# Side-chain replacements in a minibinder against GldC

Target, the gliding motility protein GldC from Saprospiraceae: MSTSSEIIVRISLDENKVPNHIEWQASEGGQKHPAESKSVFLSLLDKDTLDTSTLFLWTKECQVAEMDRNVFYALGSMADGYYKATQNTELANEMRRFVQYFGEKTGIIKPEAKI

Starting binder, 85 residues: SLTVSEAIAQLGSEPFDEKQRKIFEKLKAVLTEQVAEAKATGSKDLKATLKNSKYDTEDALGKAKDEGAKAALRELLAVINQVLN

Predicted starting complex, target first:
């Protein structure tokens, strides 16, 4: 028996082909209306060629500080996902080190407390 | 003085003597306070900081050879997991 879900991302472009509206809806979310977002990142590994296709878009209203937070949490999720998928503790920890550095440099997280 | 990350790594790499016990006590107090704050505020940013401490602790635990050090690191994990599961 198979079960499927959909995630639909709709991107509107202005006359210069720049995103000006991003919305998404997931079939399992119970959402009455799509949710609006300022950014979307997709990374798709082709099952046959093993090529990776990426899409990284954001609307003009996305501020630098908002992108900093977006990327910080996205990188953290990637490190976690990589660990879960590969069990490569060493590389996952190196990724997490960089995520911490990124968070401190962008001001999202405080510098570490001292002991 | 040591950062949280440095203190966790040191606990995992050295025999658990009185010096390390003092470091462990300070570290546990700091993490306990951060956990309480994360629970009270729901701060995602503080949870992200604690998640990094969790990873450091798991890494140190995997490298530790001293049984006292392992026990200390397991206690730190238990504290952190109160908010991270």
């Amino acid at each position: 028996m198979s079960t499927s879900s959909e995630i639909i991302v709709r991107i509107s472009l202005d006359e210069n082909k720049v995103p000006n509206h991003i919305e998404w809806q997931a079939s399992e979310g119970g959402q009455k209306h799509p949710a609006e977002s300022k950014s979307v990142f997709l990374s798709l590994l082709d099952k046959d060629t093993l090529d990776t296709s990426t899409l990284f878009l954001w609307t003009k209203e996305c501020q630098v500080a908002e992108m900093d937070r977006n990327v910080f949490y996205a990188l953290g999720s990637m490190a976690d996902g990589y660990y879960k998928a590969t069990q490569n503790t060493e590389l996952a920890n190196e990724m997490r080190r960089f995520v911490q550095y990124f968070g401190e440099k962008t001001g999202i997280i405080k510098p570490e407390a001292k002991i | 003085s040591l950062t949280v990350s440095e203190a966790i790594a040191q606990l995992g790499s050295e025999p658990f003597d009185e010096k390390q016990r003092k470091i462990f006590e300070k570290l546990k107090a700091v993490l306990t306070e951060q956990v309480a704050e994360a629970k009270a505020t729901g701060s995602k940013d503080l949870k992200a900081t604690l998640k990094n401490s969790k990873y450091d602790t798991e890494d140190a635990l995997g490298k530790a050879k001293d049984e006292g050090a392992k026990a200390a690191l397991r206690e730190l994990l238990a504290v952190i997991n109160q908010v991270l599961n």

The target site combines a helical face, including Arg69, Phe72, Tyr73, Asp80 and Asn93 to Gln100, with a tail running from Ile108 to Ile115. The binder's third helix lies against the face, while its N-terminus and first two helices meet the tail.

Every structure and binding outcome here is a computational prediction, not a measurement. Each mutant carries replacements in the binder and is compared with the current lead, initially the starting sequence.

## 1. L2F+S5E

Problem: Leu2, in the opening loop, makes a backbone hydrogen bond with target Ile115. Ser5, in helix 1, hydrogen-bonds to target Glu112. Is L2F+S5E predicted to bind more strongly?

Solution: No, far more weakly. No reliable pose emerges. Glu5 may repel target Glu112, though Phe2 could also contribute.

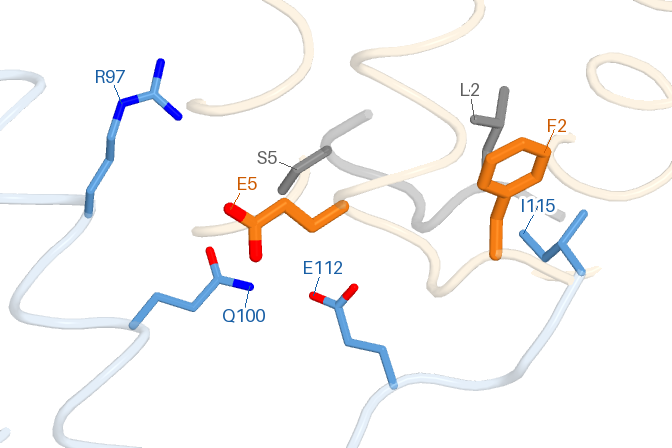
L2F and S5E with target Arg97, Gln100, Glu112 and Ile115; close-ups show old side chains gray, new ones orange and target residues blue. Each close-up shows one of several predicted models, with close polar atoms joined by dashes; the description keeps to bonds found in a majority of the models.

## 2. K44R+D56W

Problem: In helix 3, Lys44 rests against target Tyr73 and hydrogen-bonds to it through the backbone. Asp56 has no stable contact. Is K44R+D56W good or bad for predicted binding?

Solution: Good, and it becomes the current lead. Arg44 preserves both interactions and Trp56 lies against target Arg97, although binder Val4 loses a hydrogen bond to target Glu112. An indole ring suits arginine's flat, charged group, which may explain the gain.

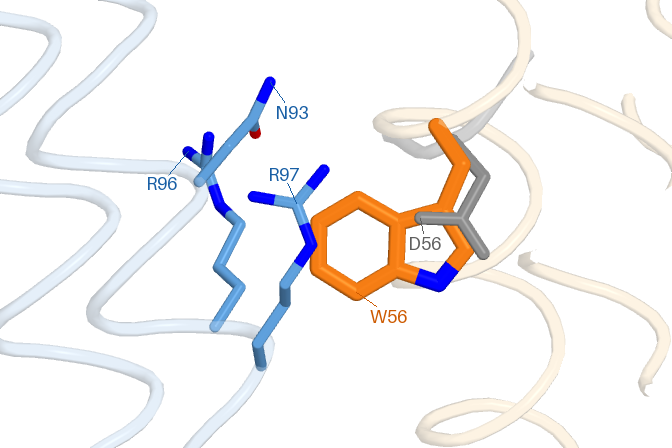
D56W with target Asn93, Arg96 and Arg97.

## 3. S1A+L27M

Problem: Terminal Ser1 grazes target Lys114 and Ile115, while Leu27 in helix 2 sits against Ile115. Categorise the predicted effect of S1A+L27M: affinity-enhancing, reducing or neutral.

Solution: Strongly affinity-reducing. The binder cannot be placed with confidence. Flexible methionine may cradle Ile115 less well than leucine, but its effect is not isolated.

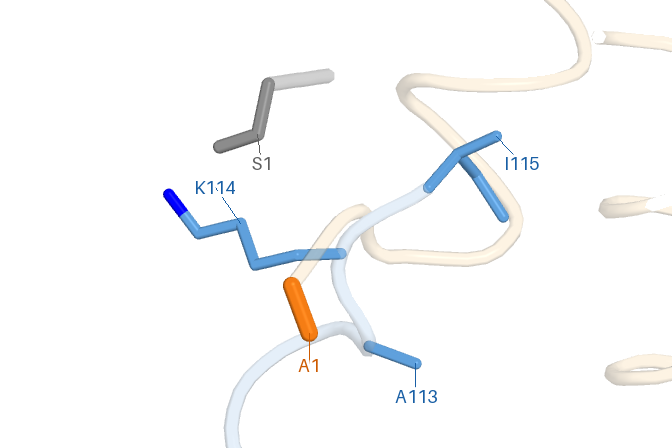
S1A, overlaid on the earlier pose, with target Ala113, Lys114 and Ile115.

## 4. E37T+N52R

Problem: Glu37 in helix 2 has no lasting contact, and Asn52 in helix 3 hydrogen-bonds to target Gln100. Is E37T+N52R a better predicted binder than the current lead?

Solution: No, a poorer one. Thr37 stays uninvolved. Arg52 keeps the bond and touches target Phe72, Arg96 and Val99, but binder Tyr55 loses its hydrogen bond to target Asp80. Positive charge beside Arg96 may outweigh the extra packing.

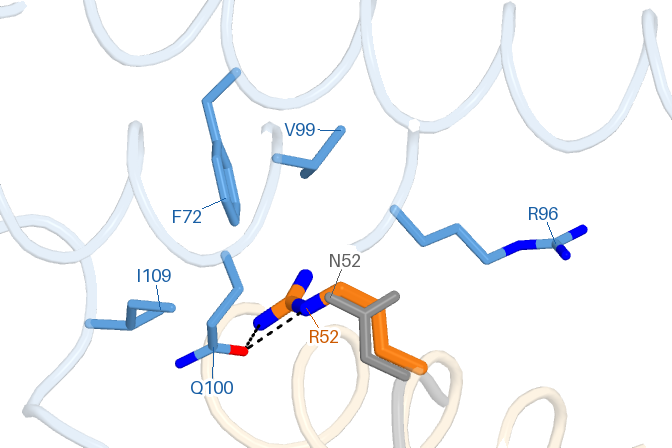
N52R with target Phe72, Arg96, Val99, Gln100 and Ile109.

## 5. D45L+D59Y

Problem: In helix 3, Asp45 forms a salt bridge with target Arg69, hydrogen-bonds to Tyr73 and touches Ile108. Asp59 brushes target Thr89 and Asn93. Should we expect D45L+D59Y to change binding?

Solution: Yes, for the worse, in the prediction. Tyr59 hydrogen-bonds to Asn93, but Leu45 trades its predecessor's partners for target Ile109 and Lys110. Binder Arg44 leaves Tyr73 and sits near Arg69, so the missing acid probably leaves repulsion uncompensated.

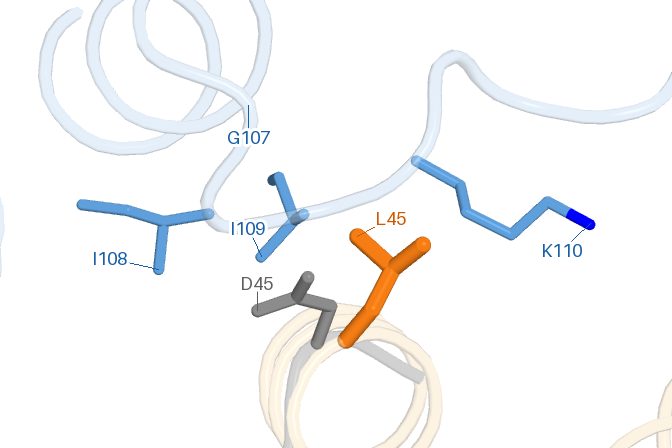
D45L with target Gly107, Ile108, Ile109 and Lys110, the old binder overlaid on the new pose.

## 6. L2W+R44W

Problem: Leu2 and Arg44 make backbone hydrogen bonds to target Ile115 and Tyr73, respectively, and Arg44 also leans on that ring. Is L2W+R44W a stronger predicted binder?

Solution: No, a much weaker one. Trp2 keeps its bond. Trp44 touches target Arg69 and Tyr73, but both it and binder Asp45 lose their backbone bonds to Tyr73. New contacts form elsewhere, so the size of the drop is poorly explained.

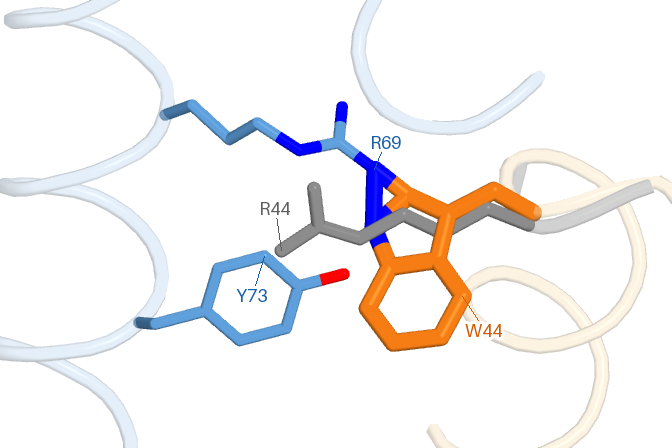
R44W with target Arg69 and Tyr73, the old binder overlaid on the new pose.

## 7. R44F+Y55A

Problem: Arg44 lies along target Tyr73. Tyr55, in helix 3, hydrogen-bonds to target Asp80 and rests on Arg96. Good or bad for modelled binding: R44F+Y55A?

Solution: Very bad. Phe44 retains the backbone bond to Tyr73 without the packing. Ala55 still touches Arg96 but has no hydroxyl for Asp80. Both losses may matter.

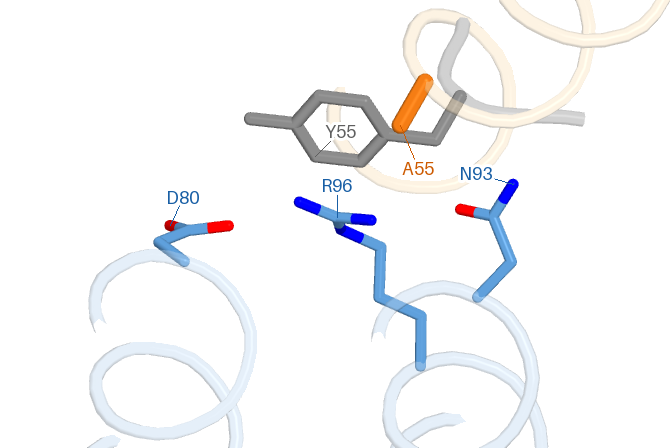
Y55A with target Asp80, Asn93 and Arg96.

## 8. N52H+Q82E

Problem: Asn52 hydrogen-bonds to target Gln100, while Gln82 in helix 4 has no regular partner. Is N52H+Q82E predicted to enhance affinity, reduce it or neither?

Solution: It enhances predicted affinity and becomes the current lead. His52 nestles among target Arg96, Val99 and Gln100 and hydrogen-bonds to the Arg96 backbone. Binder Trp56 gains a bond to Gln100, while Asp45 loses its backbone bond to target Tyr73. Glu82 remains uninvolved, so a compact, largely neutral ring at 52 is the likelier cause.

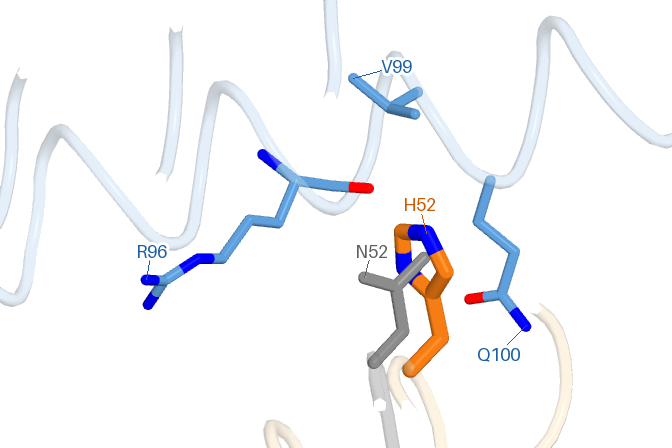
N52H with target Arg96, Val99 and Gln100.

## 9. L2F+H52R

Problem: Leu2 pairs with the backbone of target Ile115, and His52 sits among target Arg96, Val99 and Gln100. Does L2F+H52R outperform the current lead in predicted binding?

Solution: No, it is far poorer. Phe2 keeps the backbone pairing. Arg52 reaches target Phe72 and bonds to Gln100, but the Tyr55 bond to target Asp80 breaks, as in mutant 4. The repetition suggests that arginine disturbs this pocket.

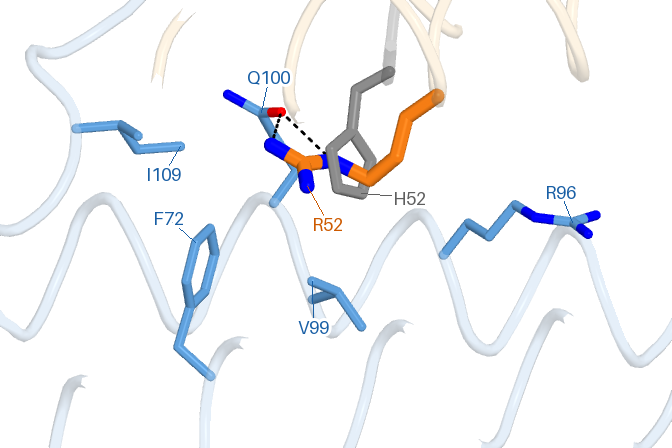
H52R with target Phe72, Arg96, Val99, Gln100 and Ile109.

## 10. D45M+H52W

Problem: Asp45 engages target Arg69, Tyr73 and Ile108, and His52 bonds to the backbone of target Arg96. Should D45M+H52W leave predicted binding intact?

Solution: No, it changes greatly for the worse. No trustworthy pose is found. Methionine cannot form the salt bridge, and tryptophan may overfill the pocket.

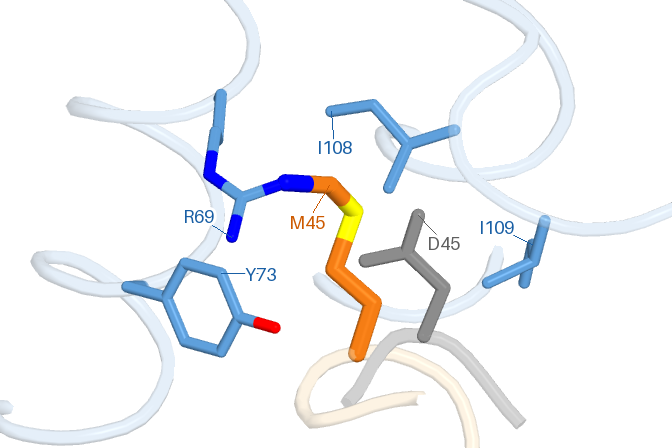
D45M with target Arg69, Tyr73, Ile108 and Ile109.

## 11. D45Q+Y55W

Problem: Asp45 pairs with target Arg69 and Tyr73, and Tyr55 with target Asp80. Is D45Q+Y55W expected to bind more strongly?

Solution: No, more weakly. Gln45 turns to target Gly107, Ile109 and Lys110, and binder Arg44 again leaves Tyr73. Trp55 covers more surface, but its position's hydrogen bond to Asp80 disappears, as does binder Lys51's salt bridge there. Added packing apparently cannot replace these polar links.

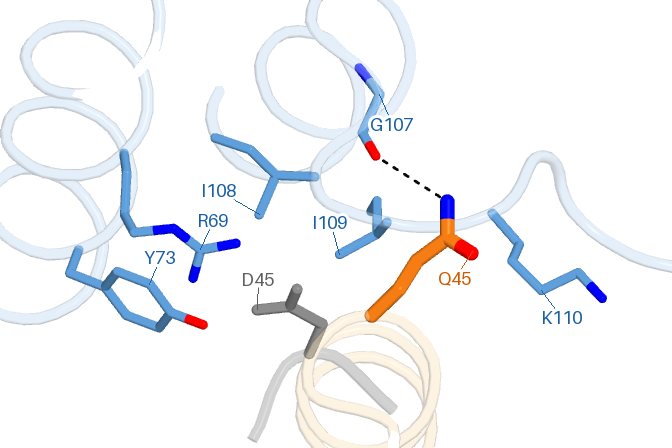
D45Q with target Arg69, Tyr73, Gly107, Ile108, Ile109 and Lys110.

## 12. L2E+D45E

Problem: Leu2 bonds to the backbone of target Ile115, while Asp45 links target Arg69 and Tyr73. Is L2E+D45E good or bad for computed binding?

Solution: Bad. Glu2 keeps its backbone bond and Glu45 keeps the salt bridge, but positions 44 and 45 both lose hydrogen bonds to Tyr73. Side-chain length seems to matter alongside charge, though Glu2 may share the cost.

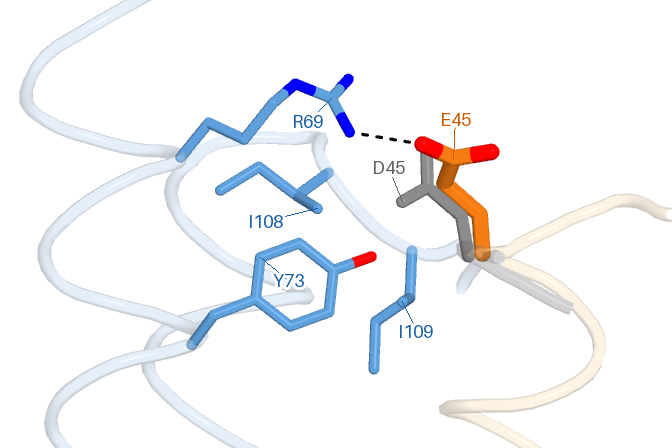
D45E with target Arg69, Tyr73, Ile108 and Ile109.

## 13. T3K+A48Y

Problem: Loop residue Thr3 hydrogen-bonds to target Glu112 and touches Lys114. Ala48, in helix 3, rests on target Phe72. Categorise the predicted affinity effect of T3K+A48Y.

Solution: Sharply reducing. Lys3 merely touches Glu112. Tyr48 contacts target Phe72 and Tyr73, while binder Arg44 and His52 lose hydrogen bonds. The large ring may wedge the helices apart.

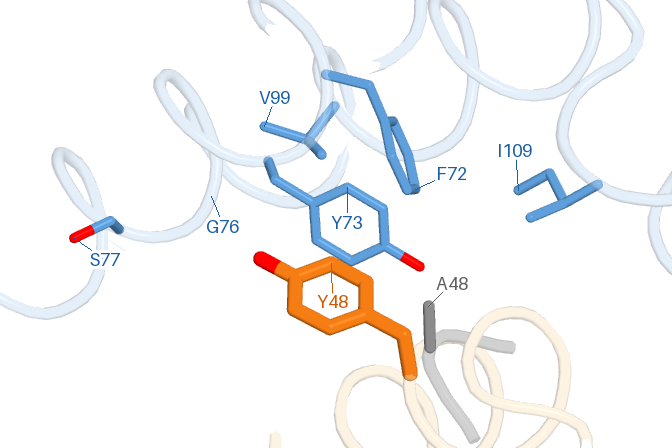
A48Y with target Phe72, Tyr73, Gly76, Ser77, Val99 and Ile109.

## 14. S1R+D59F

Problem: Ser1 skims target Lys114 and Ile115, and Asp59 skims target Asn93 and Arg97. Would S1R+D59F be a better binder than the current lead, by prediction?

Solution: No, a poorer one. Phe59 meets target Thr89, while Arg1 lies against Lys114, where like charges probably repel.

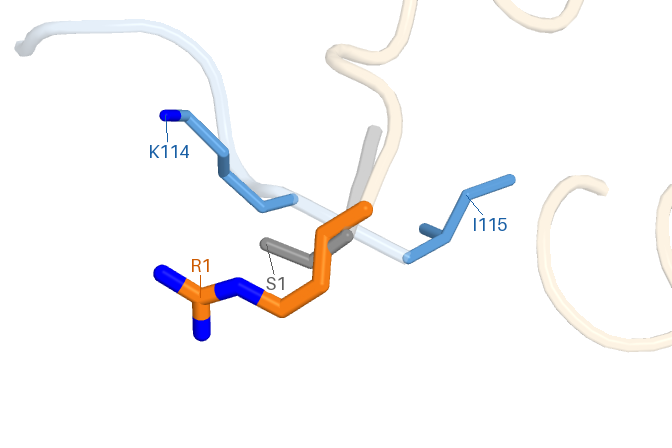
S1R with target Lys114 and Ile115.

## 15. L27E+Y55Q

Problem: Leu27 supports target Ile115, and Tyr55 spans target Asp80 and Arg96. Should we expect L27E+Y55Q to alter binding?

Solution: Yes, predicted binding is far worse. The pose is uncertain. A carboxylate is probably a poor neighbor for isoleucine, and glutamine lacks tyrosine's ring and reach.

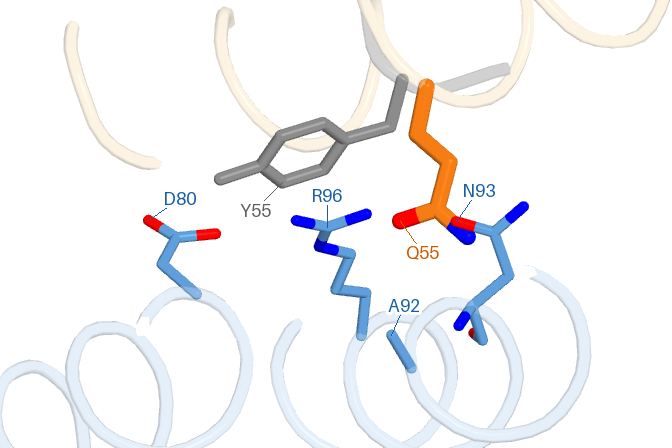
Y55Q, overlaid on the earlier pose, with target Asp80, Ala92, Asn93 and Arg96.

## 16. D45G+A48N

Problem: Asp45 holds target Arg69 and Tyr73, one helical turn from Ala48 on target Phe72. Is D45G+A48N a stronger binder in the model?

Solution: No, far weaker. Both new residues only graze the target, and binder Thr3 and Val4 lose hydrogen bonds to its tail. Glycine removes the salt bridge and may loosen the helix, while polar asparagine likely suits Phe72 poorly.

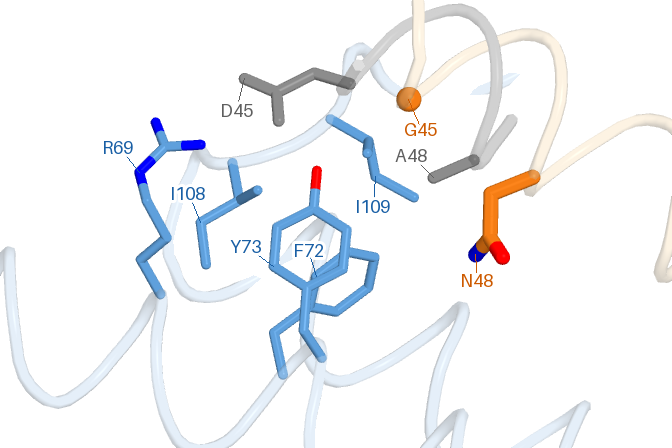
D45G and A48N with target Arg69, Phe72, Tyr73, Ile108 and Ile109.

## 17. S1V+D45I

Problem: Ser1 lightly touches target Lys114 and Ile115, and Asp45 contacts target Arg69, Tyr73 and Ile108. Good or bad for predicted binding: S1V+D45I?

Solution: Very bad. Val1 meets Lys114 and Ile45 lies along target Ile108 to Lys110, but the polar links at 45 vanish and binder His52 leaves target Arg96. Hydrophobic contact again seems an inadequate substitute for aspartate.

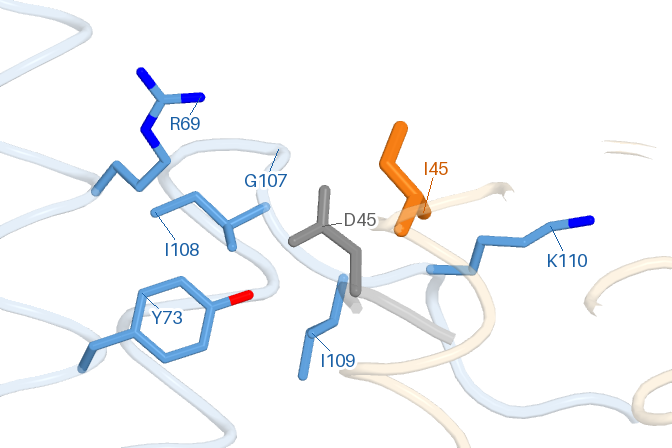
D45I with target Arg69, Tyr73, Gly107, Ile108, Ile109 and Lys110.

## 18. L2E+L27E

Problem: Leu2 holds target Ile115 by its backbone, and Leu27 by side-chain packing. Is L2E+L27E predicted to be affinity-enhancing, reducing or neutral?

Solution: Strongly reducing. The binder shifts, both positions lose Ile115, and Thr3 releases target Glu112 and Lys114. Glu2 keeps its backbone bond in mutant 12, which makes the charge at 27 the main suspect.

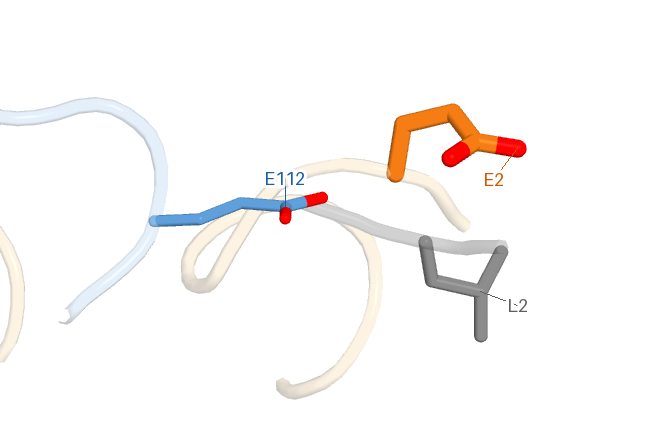
L2E with target Glu112, the old binder overlaid on the new pose.

## 19. T49V+H52F

Problem: Thr49, in helix 3, just reaches target Ile109. His52 contacts target Arg96, Val99 and Gln100 and bonds to the Arg96 backbone. Is T49V+H52F a better predicted binder than the current lead?

Solution: Yes, and it takes over as the current lead. Val49 settles against Ile109, and Phe52 adds target Phe72 and Ile109 to its neighbors. Hydrogen bonds from binder positions 3 and 52 are lost, as is Asp45's contact with target Ile108. Together, the replacements probably fill a hydrophobic patch well enough to compensate.

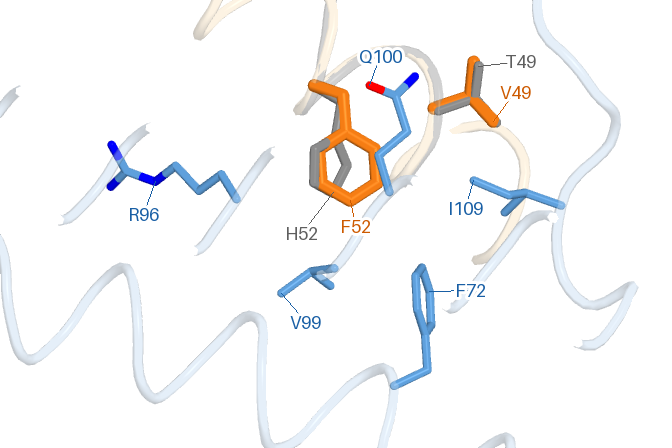
T49V and H52F with target Phe72, Arg96, Val99, Gln100 and Ile109.

## What the predictions favor

The best design overall carries K44R+D56W+Q82E+T49V+H52F. It is predicted to bind far better than the start, with a confidently modelled interface.

Final binder: SLTVSEAIAQLGSEPFDEKQRKIFEKLKAVLTEQVAEAKATGSRDLKAVLKFSKYWTEDALGKAKDEGAKAALRELLAVINEVLN

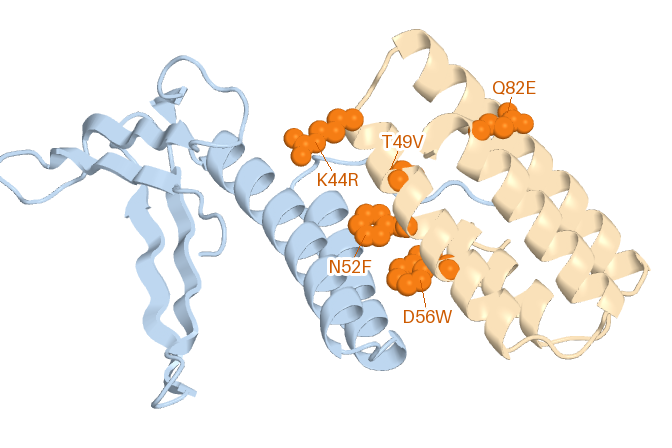
The final complex, with the target pale blue, the binder pale orange and side chains that differ from the start as orange spheres.

Because replacements come in pairs, preferences at single positions remain inferences. On binder helix 3, the predictions favor a small Ala48 against target Phe72, with nonpolar Val49 and Phe52 covering the patch around target Phe72, Val99 and Ile109. Aromatic Trp56 suits target Arg96 and Arg97. Polar links flank this center: binder Arg44 and Asp45 hold target Tyr73, Asp45 pairs with target Arg69, and binder Lys51 and Tyr55 meet target Asp80.

At the target's tail, the predictions favor backbone pairing through binder Leu2 and Val4, a small hydrogen-bonding Ser5 beside target Glu112, and a nonpolar cradle around target Ile115 that includes binder Ala7, Leu27 and Val30.

They disfavor replacing Asp45 or Tyr55, aromatic rings at 44 or 48, and an acid at 27. Like charges are also best avoided, whether arginine at binder positions 1 or 52 or glutamate at 5.